The starting design was a helical minibinder that laid its first and third helices against the strands and loops of a multi-ubiquitin domain-containing protein from Nitrososphaerota.

Starting binder: LRAQVEMALRMYDEYFRRQAQEGGGHMSPAQRRMRRTLLSTVRSLRRMVERAGADENEELAPNRSIADYMIEVLEEDQ

Target: MFLTFLLTTRLSIEKPLRFVMTEEKQKQEMTKVIFVNKVQIRVEQDTLLGKEILQLAGFNPQEYDLYLNEGGSQGKKIGPDESVRIKNGLRFNAIRREVPYG

Predicted starting complex, target first:
Amino acid sequence: MFLTFLLTTRLSIEKPLRFVMTEEKQKQEMTKVIFVNKVQIRVEQDTLLGKEILQLAGFNPQEYDLYLNEGGSQGKKIGPDESVRIKNGLRFNAIRREVPYG
Amino acid sequence: LRAQVEMALRMYDEYFRRQAQEGGGHMSPAQRRMRRTLLSTVRSLRRMVERAGADENEELAPNRSIADYMIEVLEEDQ
Repeated sequence: MFLTFLLTTRLSIEKPLRFVMTEEKQKQEMTKVIFVNKVQIRVEQDTLLGKEILQLAGFNPQEYDLYLNEGGSQGKKIGPDESVRIKNGLRFNAIRREVPYG
Repeated sequence: LRAQVEMALRMYDEYFRRQAQEGGGHMSPAQRRMRRTLLSTVRSLRRMVERAGADENEELAPNRSIADYMIEVLEEDQ
């Protein structure tokens, strides 16, 4: 089901290199890198909702819960409408919800 | 320092792309070499951040966090 979510996420947020290089030169100093399930994601926003983080990483917010790891402590659950201040190096885990099939 | 972080991020992305191609079996010699090179690169980056005063420099703390995480992931990935 999520066989290409990494590529899809990359394609969804990546723009043509020539186009992005112009704007990204100004924004690269503000561009941040986060990790979702060990995969790096580049974001320009200072704040993102939990569902937006999931969508950027290629996860369906209806099927996955987002957790923020805080350096070896138990992960903090991030609600889909909860705002997260983005900093370089944030570590997220997307975990499938246990929803009964049927 | 920014250039070194970007290089590490690019190497990390390429490492994960190749790992996905190999299907999770025994790591090929090329992949093992790449892991070793990336680990060396990130460990060097972490030392640079530490020498630049990351203890008290809030601007450098996120770069150290990135380096620490990459090392953790790569050391786990056998």

On helix 1, binder L9 and Y12 covered target V33, Q40 and F35, while I66 and Y69 met F35 from helix 3. Binder E6, E72 and E76 formed salt bridges with target R42, R91 and K38, respectively. All structures and effects described here came from computation, not experiment. Each variant was compared with the parent sequence, the best design up to that point.

## Variant 1

In L9->K + D68->M, the binder gave up a leucine lying against target V33 and Q40 and an aspartate that grazed target R91. Predicted affinity fell. No reliable pose emerged, but lysine may have been ill suited to the nonpolar surface of V33.

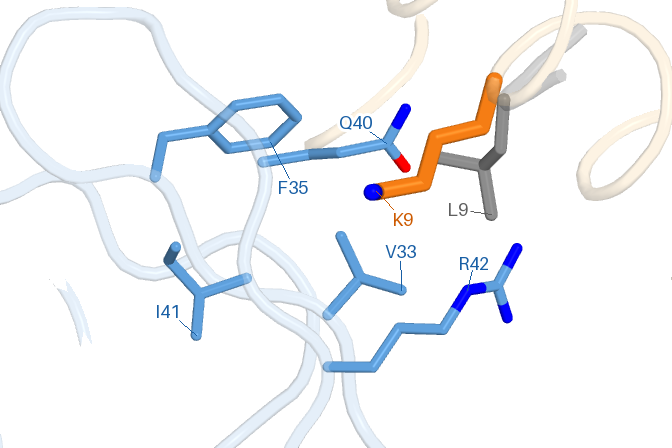
L9->K overlaid on the parent pose near target V33, Q40 and R42, with the old side chain gray, the new one orange and target residues blue. In every panel, a dashed line is a polar contact in that particular model; the description keeps to bonds found in a majority of the models.

## Variant 2

E6->K + E76->M replaced the glutamates paired with target R42 and K38. This was a poorer predicted binder. Its placement was uncertain, though neither new residue could offer those basic partners a negative charge.

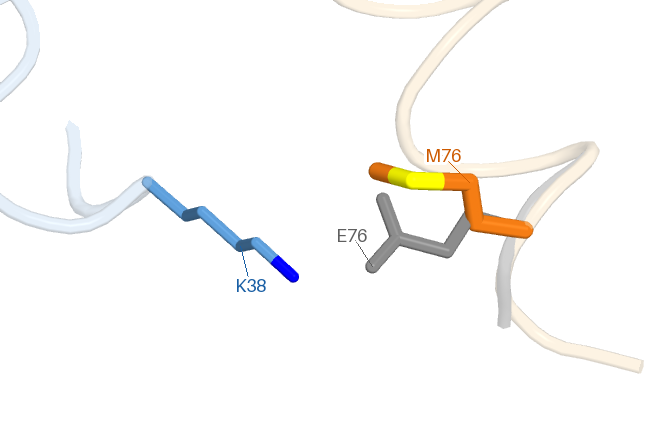
E76->M overlaid on the parent pose beside target K38.

## Variant 3

P62->G + N63->Y changed a proline resting on target N88 and an asparagine with no stable contact. Predicted affinity rose sharply, and the variant became the parent sequence. Both new residues only brushed N88, while binder S65 took over from I66 against target G89. Removing the proline ring may have let helix 3 settle against this loop, although the tyrosine's share could not be separated.

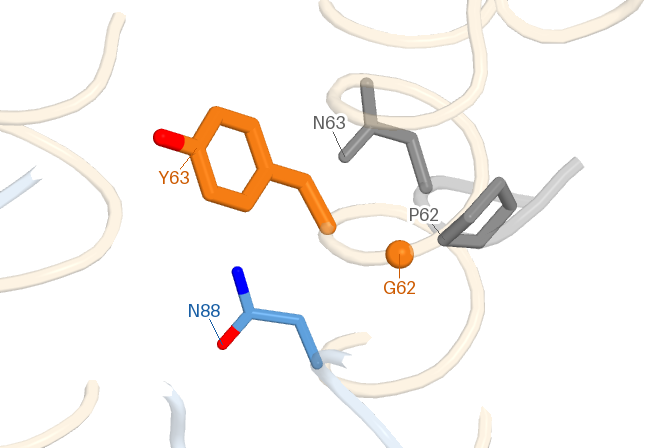
P62->G + N63->Y beside target N88.

## Variant 4

R2->L + E6->K + G62->S removed salt bridges to target E29 and R42 and added a side chain beside target N88. Predicted affinity was lower. Binder L2 met target M30 and S62 hydrogen-bonded to N88, but K6 found no partner and S65 lost hydrogen bonds to target G89 and R91. The losses apparently outweighed the gains.

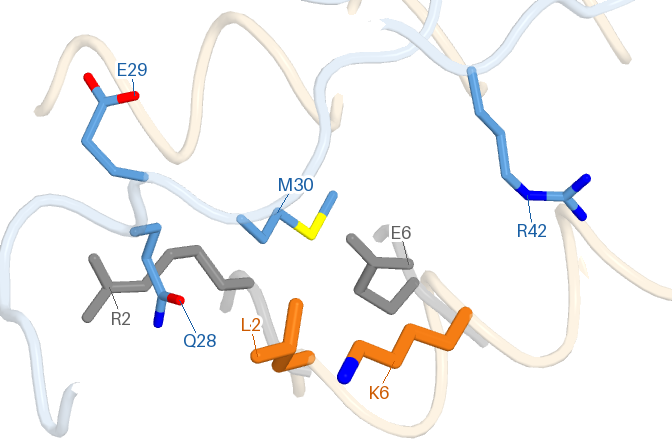
R2->L + E6->K near target Q28, E29, M30 and R42.

## Variant 5

E6->F + E72->P replaced the partners of target R42 and R91. The result was a much poorer predicted binder, with no dependable pose. Besides the loss of both charges, proline, which lacks a backbone NH, may have disrupted helix 3.

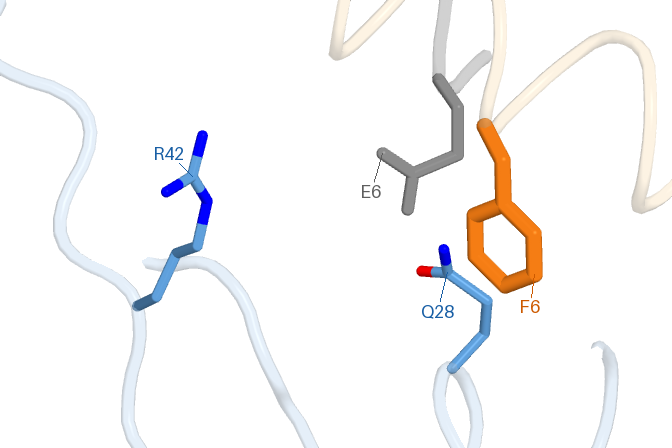
E6->F near target Q28 and R42.

## Variant 6

L9->Q + E76->W altered the leucine on target V33 and Q40 and the glutamate paired with target K38. Predicted affinity fell. Binder Q9 held Q40 but left V33, and W76 scarcely reached K38. Target R42 switched from binder E6 to D13. Poorer nonpolar contact and the missing K38 bridge were both plausible costs.

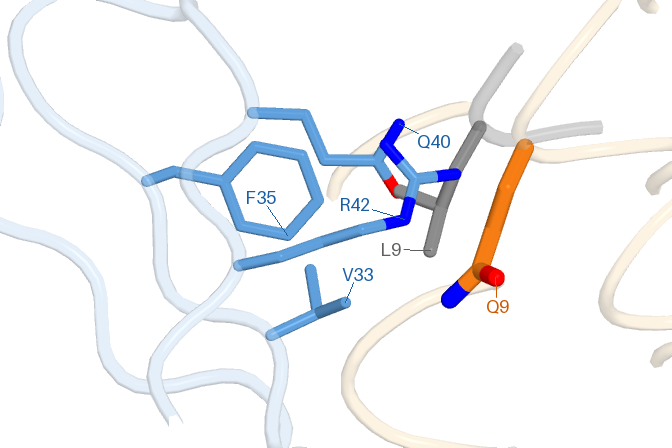
L9->Q among target V33, F35, Q40 and R42.

## Variant 7

R2->H + E58->Q changed residues that bridged to target E29 and K87. Predicted affinity was essentially unchanged, and the parent sequence stayed. Binder H2 rested on E29 and Q58 lost contact, suggesting that these outlying salt bridges contributed little.

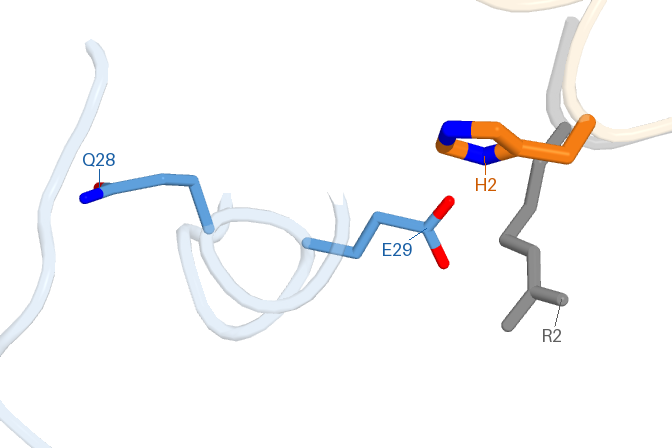
R2->H beside target Q28 and E29.

## Variant 8

L9->V + E58->Q + M70->G shortened the leucine on target V33 and Q40, neutralized the partner of target K87 and removed a methionine grazing target F35. Predicted affinity dropped steeply. The pose could not be trusted, but valine's shorter reach and glycine's tendency to weaken helices were likelier causes than the previously tolerated Q58.

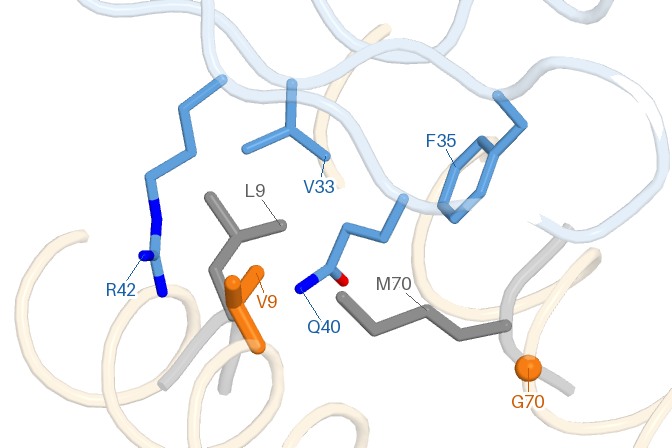
L9->V + M70->G near target V33, F35, Q40 and R42.

## Variant 9

R10->L + S65->H exchanged an arginine without a steady contact and a serine hydrogen-bonded to target G89 and R91. The variant was a poorer predicted binder. Binder L10 stayed clear of the target. H65 kept the backbone hydrogen bond to R91 but neither of serine's other bonds, and its ring may have been too bulky beside G89.

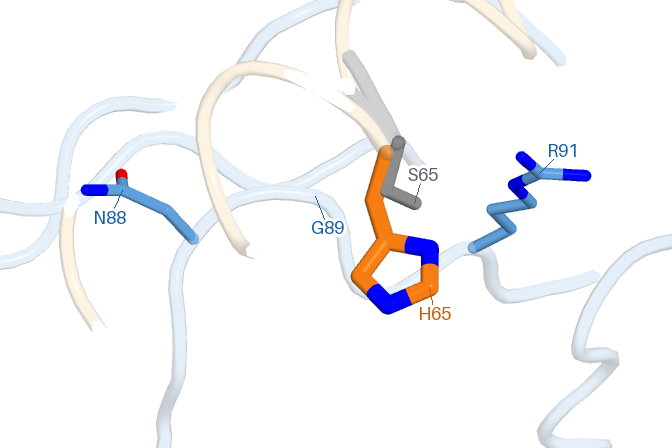
S65->H beside target N88, G89 and R91.

## Variant 10

G62->E + Y69->W enlarged the glycine near target N88 and the tyrosine nestled among target F35, K38 and R91. Predicted affinity was far lower. The pose shifted: binder E62 lay on N88, W69 traded K38 for target N37, and S65 lost its hydrogen bonds to R91. Added bulk at either site could have displaced helix 3.

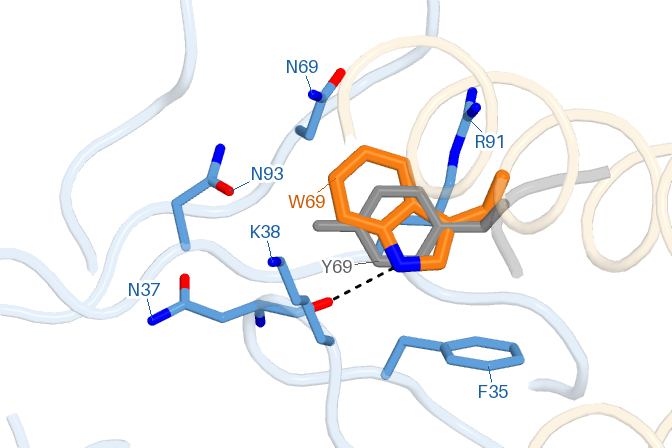
Y69->W among target F35, N37, K38 and R91.

## Variant 11

E58->D + G62->V shortened the partner of target K87 and replaced the glycine skimming target N88 and G89. Predicted affinity fell heavily. Binder D58 lost contact and V62 pressed on N88, while S65 and I66 let go of G89 and N88, respectively. Since the K87 bridge had seemed dispensable, crowding by valine was the likelier cause.

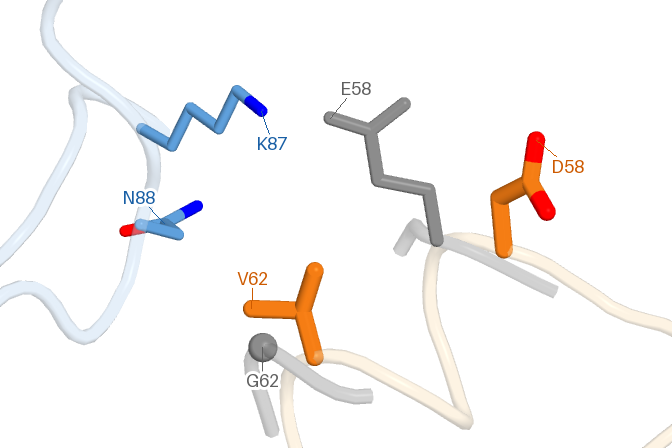
E58->D + G62->V beside target K87 and N88.

## Variant 12

R2->L + F16->R + S65->N changed the partner of target E29, a phenylalanine just reaching target K38, and the serine bonded to target G89 and R91. This was a better predicted binder and became the parent sequence. Binder L2 grazed E29, R16 lay along K38, and N65 kept the G89 contact and backbone bond to R91. Serine's other hydrogen bonds thus appeared expendable. Arginine's long chain may have helped, but no edit was tested alone.

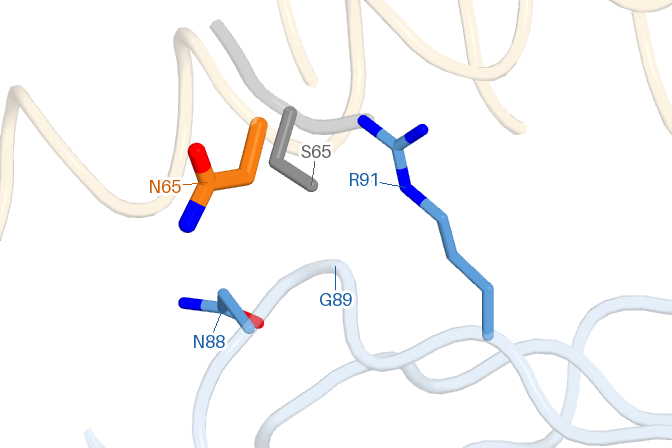
S65->N beside target N88, G89 and R91.

## Variant 13

L9->S + Y12->E + M70->I altered the leucine on target V33 and Q40, the tyrosine on target F35 and K38, and the methionine on F35. Predicted affinity was much lower. In a shifted pose, binder S9 hydrogen-bonded to Q40 and target R42, E12 only brushed Q40, and I70 stayed on F35. The polar bonds probably could not repay the loss of two large packing residues.

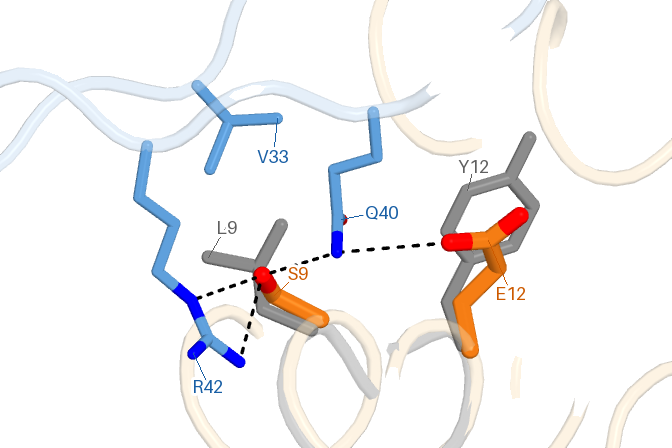
L9->S + Y12->E near target V33, Q40 and R42, with the old binder overlaid on the new pose.

## Variant 14

L9->Y + G62->Q enlarged the leucine on target V33 and Q40 and the glycine beside target N88. Predicted affinity declined. Binder Y9 extended to target R42 and Q62 lay on target K87 and N88, but Y12 stopped packing on target K38 and D13 on Q40. The larger side chains seemed to gain contacts at their neighbors' expense.

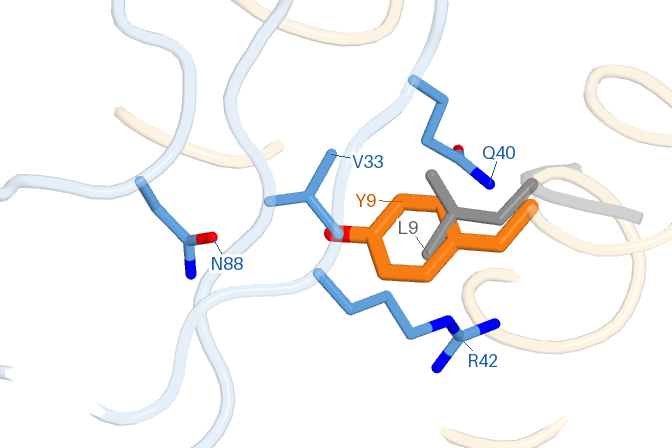
L9->Y near target V33, Q40 and R42.

## Variant 15

E59->Y + N65->Y replaced a glutamate grazing target E29 and the asparagine against target G89 and R91. A far poorer predicted binder resulted. Binder Y59 brushed target Q28, while Y65 kept asparagine's contacts and also leaned on R91. The contacts did not explain the loss, though histidine had also hinted that rings fit position 65 badly.

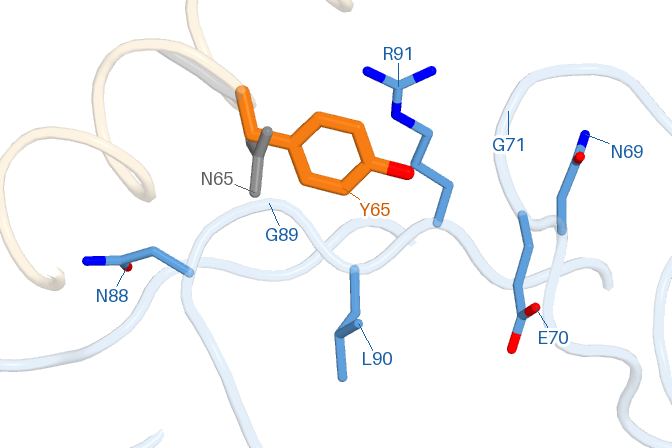
N65->Y near target G71, N88, G89 and R91.

## Variant 16

V49->L + M70->I changed a helix 2 valine with no steady target contact and the methionine lying on target F35. Predicted affinity was higher, making this the parent sequence. Binder L49 remained off the interface, I70 touched F35 only lightly, and R16 came close to the like charge of target K38. These contacts offered no explanation; better packing within the binder was one possibility.

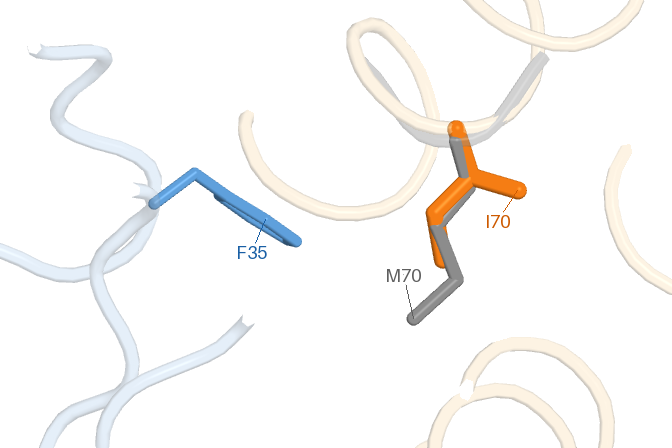
M70->I beside target F35.

## Variant 17

E6->T + Y69->L + I70->F replaced the partner of target R42, the tyrosine among target F35, K38 and R91, and the isoleucine near F35. Predicted affinity fell markedly. Binder T6 lost contact and L69 no longer reached K38. F70 settled on F35, but Y12 lost its packing on F35 and K38. The aromatic cluster had apparently been disturbed, on top of the lost salt bridge.

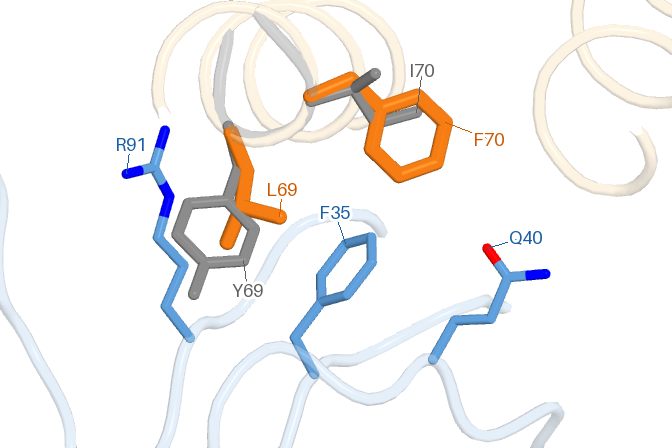
Y69->L + I70->F near target F35, Q40 and R91, with the old binder overlaid on the new pose.

## Variant 18

M7->L + A67->V changed two residues without lasting target contacts. Predicted affinity held about level, so the parent sequence was kept. Neither new residue engaged the target, and these conservative changes were presumably easy to accommodate.

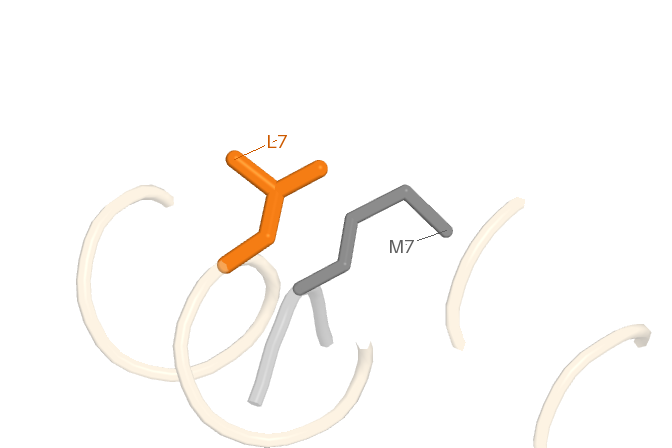
M7->L, with no target residue near enough to draw.

## The resulting design

Variant 16 was the best overall, a far better predicted binder than the start, with a confidently modelled interface. It carried R2->L + F16->R + V49->L + P62->G + N63->Y + S65->N + M70->I.

Final binder: LLAQVEMALRMYDEYRRRQAQEGGGHMSPAQRRMRRTLLSTVRSLRRMLERAGADENEELAGYRNIADYIIEVLEEDQ

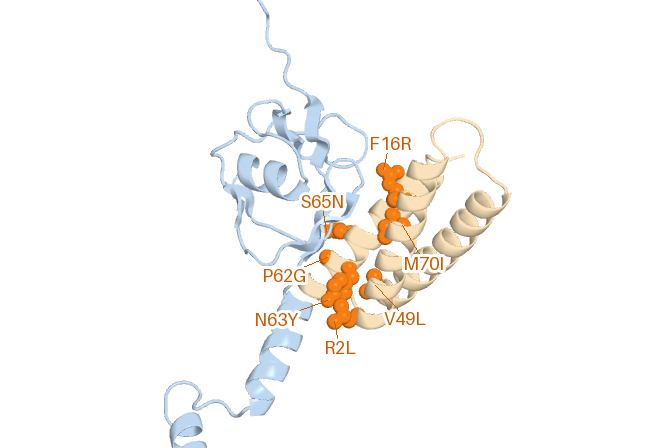
The final complex, with the target pale blue, the binder pale orange and side chains that differ from the start as orange spheres.

Because edits always came in groups, preferences at single positions remained inferences. The predictions favored a close-fitting nonpolar and aromatic center: binder L9 on target V33 and Q40, I66 on target F35 and N88, and tyrosines 12 and 69 on target F35 and K38. Binder D13 added a hydrogen bond to Q40, and R16 and V73 flanked K38. Around this center, they favored keeping glutamates at binder positions 6, 72 and 76 to meet target R42, R91 and K38.

Beside the target's N88–G89 loop, the predictions favored small residues: glycine at binder position 62, and asparagine or serine at 65, whose backbone bonded to target R91. They argued against side chains at 62, rings at 65, and leucine or tryptophan at 69, and against making position 9 polar, shorter or larger. The outlying salt bridges from binder positions 2 and 58 appeared optional.